Nanobody variants against a Sphingomonadales carrier domain-containing protein

Target, a carrier domain-containing protein from Sphingomonadales: MTREDVYAKLEPIFRELFDQYNGPITDELTANDVEQWDSLGHVQLVVALEQECGVRCAPQEVTGLPDLGALVDLFAAKTQA

Starting nanobody (VHH), numbered sequentially along the chain: QVQLQESGGGLVQAGGSLRLSCAASGSTSSIAKMGWYRQAPGKEREFVAAIARTGRARYADSVKGRFTISRDNAKNTVYLQMNSLKPEDTAVYYCAVELGLAVKETYWGQGTQVTVSS

All structures here are computed, and every change in binding is a prediction from the modelled interface rather than a measurement.

1. L99->G, in CDR3, is strongly favored by the calculation. Neither residue touches the target steadily, but other contacts shift. Binder L101 now packs against target L65, binder K104 hydrogen-bonds to the target A31 backbone, and binder T106 hydrogen-bonds to target N32. Binder A52 and E98 give up packing against target E28 and N32, respectively. Glycine's flexibility or small size may let the loop settle more closely. This variant becomes the incumbent.

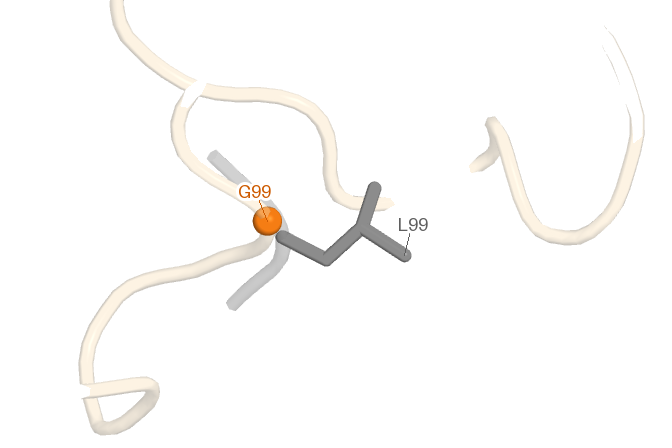
Close-up of L99->G, with the old side chain gray and the new one orange; target residues, blue in the close-ups, are too distant to appear here. In every panel, a dashed line is a polar contact in that particular model; the text follows the consensus of the predictions, so the two can differ.

2. I31->V + A32->V, in CDR1, is predicted to destabilize the complex severely. In the incumbent, binder I31 grazes target P66, and binder A32 grazes target T30 and P66. The variant cannot be placed reliably, so its contacts offer no explanation. A branched valine at 32 might crowd the surface, but the two substitutions cannot be separated. Neither is kept.

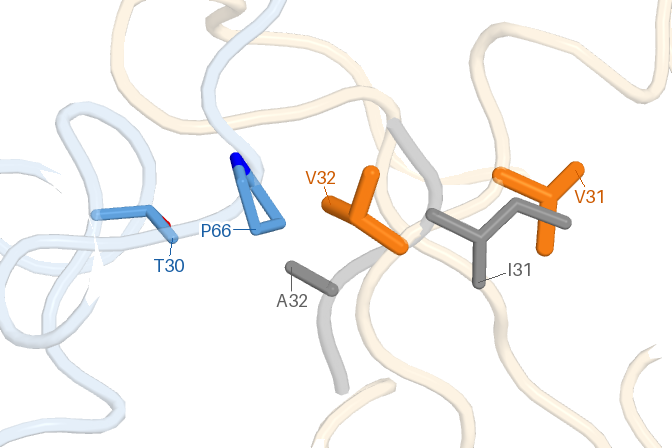
I31->V + A32->V with target T30 and P66.

3. R56->H + K104->Y, in CDR2 and CDR3, is expected to reduce affinity sharply. Binder K104 packs against target A31 and W37 and hydrogen-bonds to the backbone of A31, V34, E35 and W37. Tyrosine loses these bonds and lies against target T30 and N32 instead. Around target E28, binder H56 packs more closely than arginine does, binder A52 and T54 gain contact, and binder K33 loses its packing and backbone bond. Binder E98 also loses its bond to target T30. The missing lysine is a plausible cause, though it is not isolated. The incumbent stays.

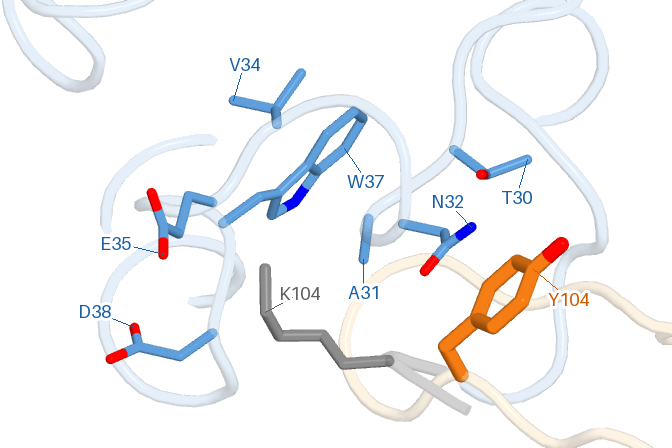
K104->Y with target T30, A31, N32, V34, E35, W37 and D38.

4. A52->E, in CDR2, is disfavored by the calculation. Alanine only brushes target E28, whereas glutamate packs against it. The added contact brings two negative side chains together, and their repulsion probably outweighs the closer fit. Alanine is retained.

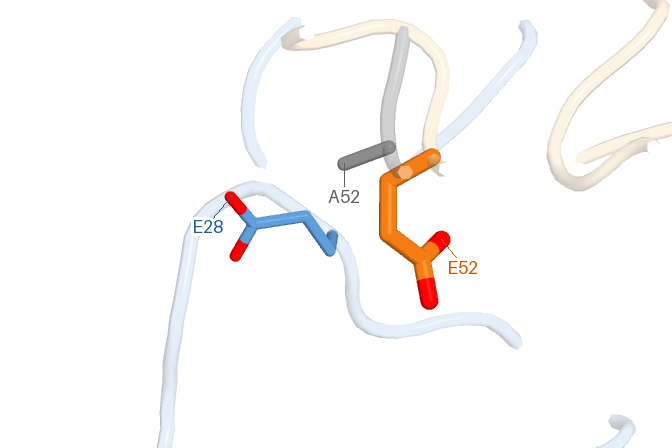
A52->E beside target E28.

5. R53->L, also in CDR2, is expected to hurt binding badly. Arginine packs against target P66 and forms a salt bridge with target D67. Leucine keeps the proline contact but has no charge to offer the aspartate. With no other substitution involved, this suggests that the salt bridge is a major part of what the position contributes. R53 stays.

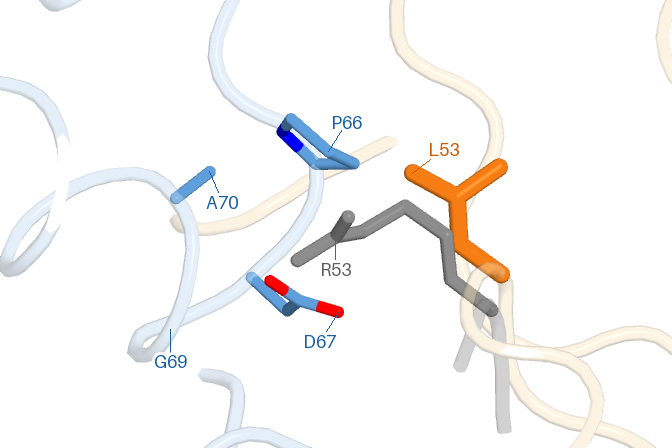
R53->L with target P66, D67, G69 and A70.

6. I31->V + K104->D, in CDR1 and CDR3, is heavily disfavored by the calculation. The incumbent has binder I31 lightly touching target P66 and binder K104 bonded to the target backbone from A31 to W37, while the variant yields no dependable pose. Aspartate is short and negative and cannot donate hydrogen bonds to backbone carbonyls, which makes it a likely culprit. However, I31->V is also present in variant 2, the other to lose its pose, so it cannot be cleared. Both are dropped.

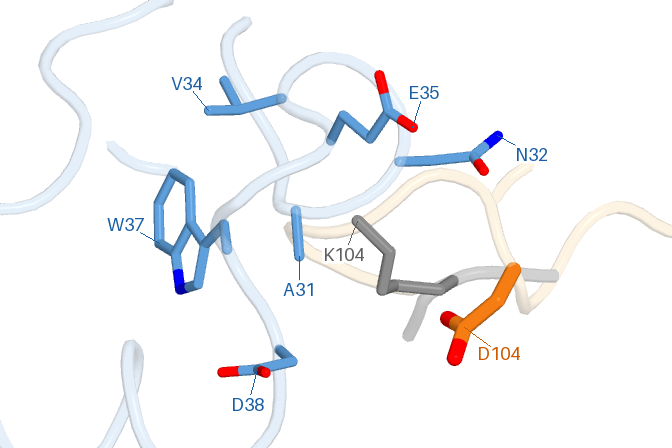
K104->D, laid onto the incumbent's pose, with target A31, N32, V34, E35, W37 and D38.

7. K104->R, in CDR3, leaves predicted affinity essentially unchanged. Arginine preserves the hydrogen bonds to the backbone of target A31, V34, E35 and W37, and packs against A31 and E35 where lysine packs against A31 and W37. A long, positively charged donor seems to be what this site needs, and either residue supplies it. The incumbent keeps lysine.

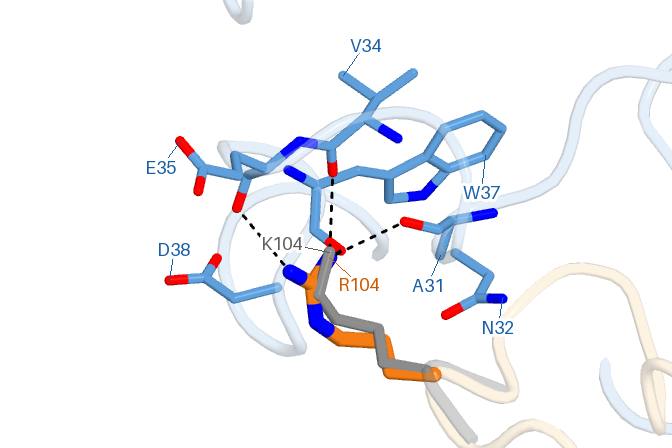
K104->R with target A31, N32, V34, E35, W37 and D38.

8. G99->L + E105->A, both in CDR3, is predicted to destabilize the complex greatly. Binder position 99 still has no steady target contact, while A105 makes a backbone hydrogen bond to target N32, which glutamate only skims. Several shifts from variant 1 reverse: binder L101 leaves target L65, and binder A52 and E98 pack against target E28 and N32 again. This points to the restored leucine, although the alanine may contribute. The incumbent is unchanged.

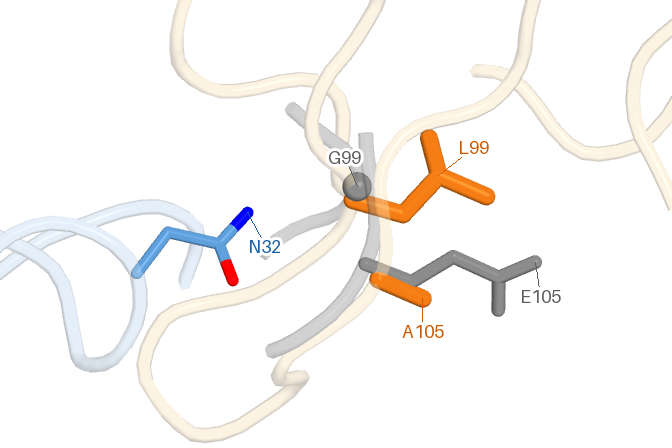
G99->L + E105->A with target N32.

9. S30->R + E105->H, in CDR1 and CDR3, is expected to enhance affinity. Binder S30 packs against target G64; the longer arginine keeps that contact and adds a hydrogen bond to the target T63 backbone. Histidine at 105, like glutamate, hardly meets target N32. Both substitutions make the binder less negative or more positive, which may suit this acidic surface, but the gain cannot be assigned to either. The pair is carried forward in the new incumbent.

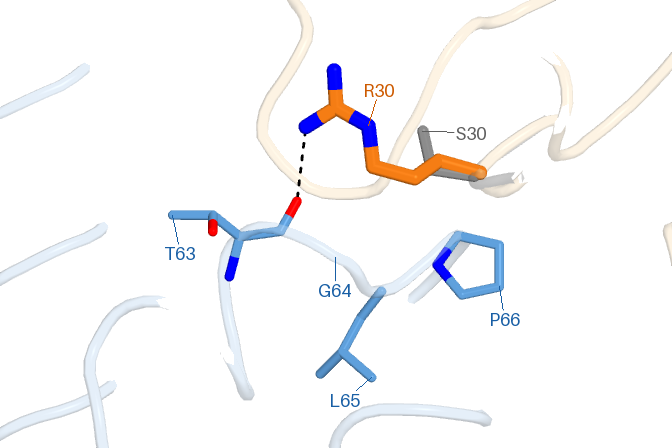
S30->R with target T63, G64, L65 and P66.

10. R30->S + E98->P, in CDR1 and CDR3, is expected to reduce affinity by a large margin. Serine gives up arginine's contacts with target T63 and G64 and only grazes target P66. Binder E98 hydrogen-bonds to target T30 and packs against target N32, whereas proline merely packs against T30. Binder K33 also loses its bond to the target E28 backbone, and binder R53 comes off target P66, though binder A52 gains packing against E28. Either substitution could be responsible, and neither is kept.

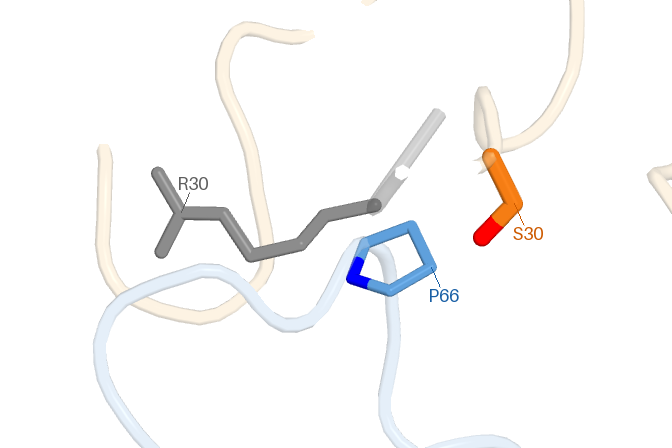
R30->S near target P66, with the old binder laid onto the new pose.

11. K104->S, in CDR3, is strongly disfavored by the calculation. Serine packs against target N32 but appears too short to reach the backbone of target A31, V34, E35 and W37, and lysine's packing against A31 and W37 goes too. A new contact between binder A52 and target E28 does not compensate. This single substitution shows the predicted importance of position 104, which variants 3 and 6 only suggest. Lysine remains.

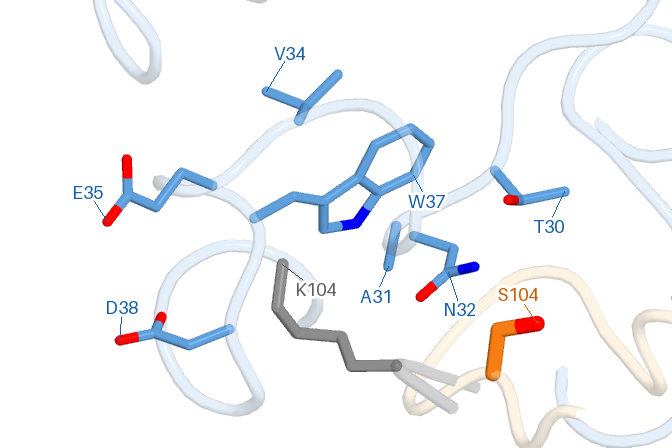
K104->S with target T30, A31, N32, V34, E35, W37 and D38.

12. K104->R, now in the incumbent carrying R30 and H105, is again neutral in the calculation. Arginine holds the same backbone hydrogen bonds as lysine and packs against target A31, W37 and D38. The extra contact with D38 brings no evident benefit, consistent with the shared charge and backbone bonds mattering most. The incumbent stands.

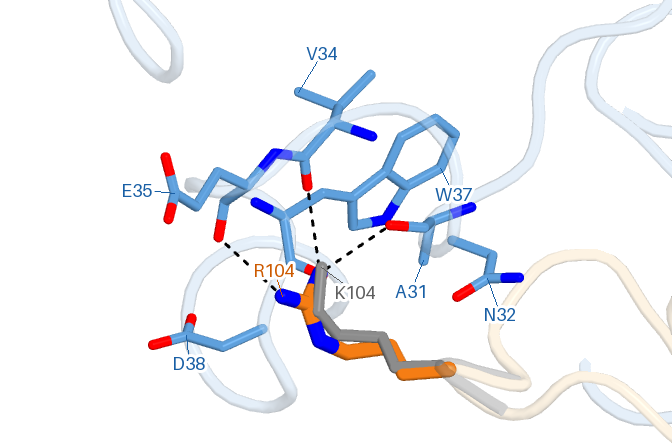
K104->R in the later incumbent, with target A31, N32, V34, E35, W37 and D38.

13. E98->L, in CDR3, is expected to hurt. Leucine keeps the packing against target N32 and removes a negative charge near target D33, but cannot hydrogen-bond to target T30. The bonds from binder K33 to the target E28 backbone and from binder T106 to target N32 also disappear. Glutamate seems to support a polar network worth more than the cost of its nearby like charge, and it stays.

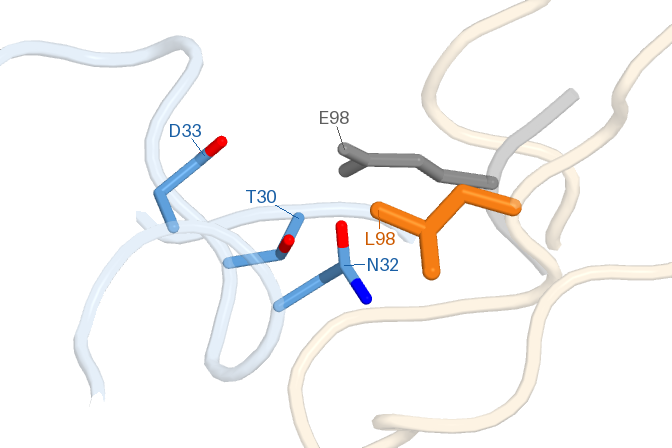
E98->L with target T30, N32 and D33.

14. A32->G, in CDR1, is predicted to stabilize the complex. Alanine lightly touches target T30, P66 and D67, and glycine only P66. Binder E98 gains packing against target T30, while binder R30 loses its bond to the target T63 backbone, so that bond appears dispensable. Removing the methyl group may allow a closer seating, though the contacts explain the gain only partly. This variant becomes the incumbent.

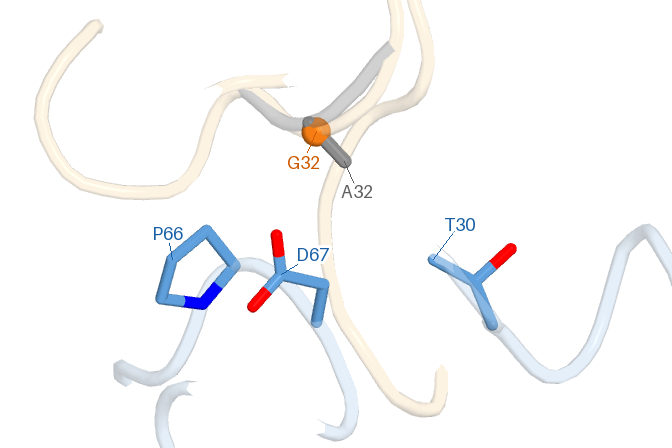
A32->G with target T30, P66 and D67.

15. E98->P, this time alone, is disfavored by the calculation. Glutamate packs against and hydrogen-bonds to target T30, which proline scarcely reaches. Binder K33 loses both its bond to the target E28 backbone and its salt bridge with target D33, and binder R30 moves from target G64 to P66. As with leucine at 98, the damage extends to K33, suggesting that glutamate helps position that lysine. E98 is retained.

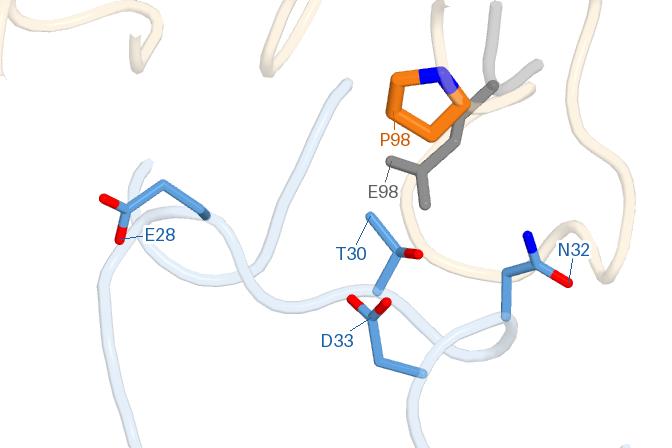
E98->P with target E28, T30, N32 and D33.

16. A52->N + L101->I, in CDR2 and CDR3, is predicted to destabilize the complex markedly. Asparagine, like alanine, only brushes target E28. Isoleucine keeps leucine's backbone hydrogen bonds with target A31, L65 and P66 and its packing against W37, H42, L65, D67, L68 and L71. The losses lie elsewhere: binder K33's bond to the target E28 backbone, binder R56's salt bridge with E28, and binder E98's packing against target T30. Either substitution might shift the fit, and the contacts do not say which. Neither is adopted.

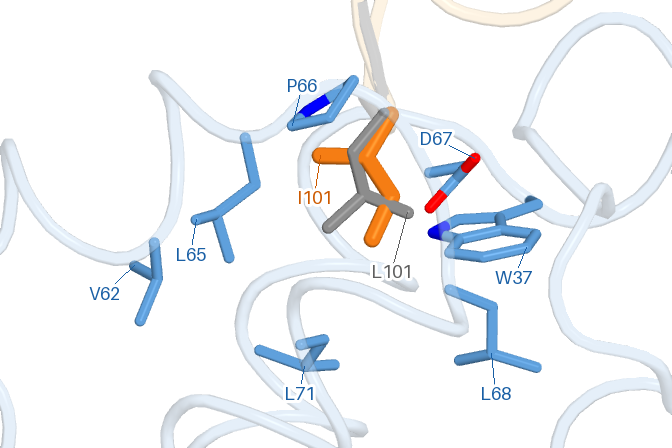
L101->I with target W37, V62, L65, P66, D67, L68 and L71.

The best design overall is variant 14, which carries S30->R + A32->G + L99->G + E105->H. It is strongly favored over the starting nanobody by the calculation, and its interface is predicted with confidence.

Final sequence: QVQLQESGGGLVQAGGSLRLSCAASGSTSRIGKMGWYRQAPGKEREFVAAIARTGRARYADSVKGRFTISRDNAKNTVYLQMNSLKPEDTAVYYCAVEGGLAVKHTYWGQGTQVTVSS

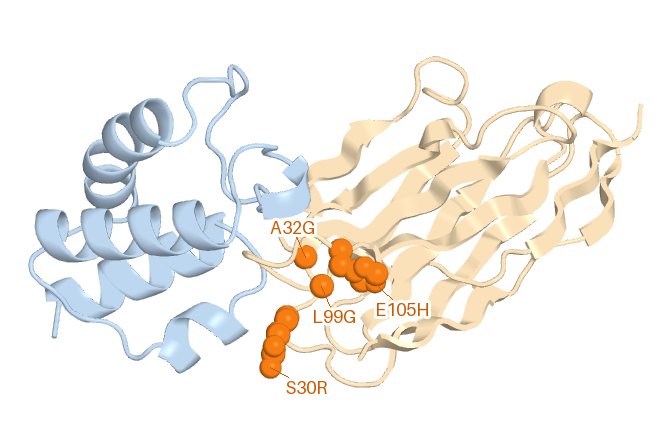
The whole final complex, with the target pale blue, the binder pale orange and the side chains that differ from the start as orange spheres.

The predictions favor a binder that sets a hydrophobic CDR3 tip into the target and surrounds it with positive side chains. Binder L101 packs among target W37, H42, L65, L68 and L71 and is held by backbone hydrogen bonds, with binder A102 against H42. Leucine is the safer choice, although isoleucine is tested only in a pair. Binder position 104 needs a long cationic donor, lysine or arginine, for the backbone of target A31, V34, E35 and W37.

The target's acidic residues are met by binder R53 at D67, K33 at D33 and R56 at E28, with only R53 tested alone. Binder E98 is an acid worth keeping, since it bonds to target T30 and appears to support K33. Binder T106 adds a hydrogen bond to target N32. Glycine is favored at binder 99 and 32, apparently for fit rather than direct contact, and R30 and H105 are favored as a pair.

The calculation argues against shortening 104 or removing its charge, replacing R53 with leucine, putting an acid at 52 beside target E28, trading E98 for a nonpolar residue, and restoring leucine at 99. Valine at binder 31 or 32 also calls for caution, though each appears only alongside another substitution.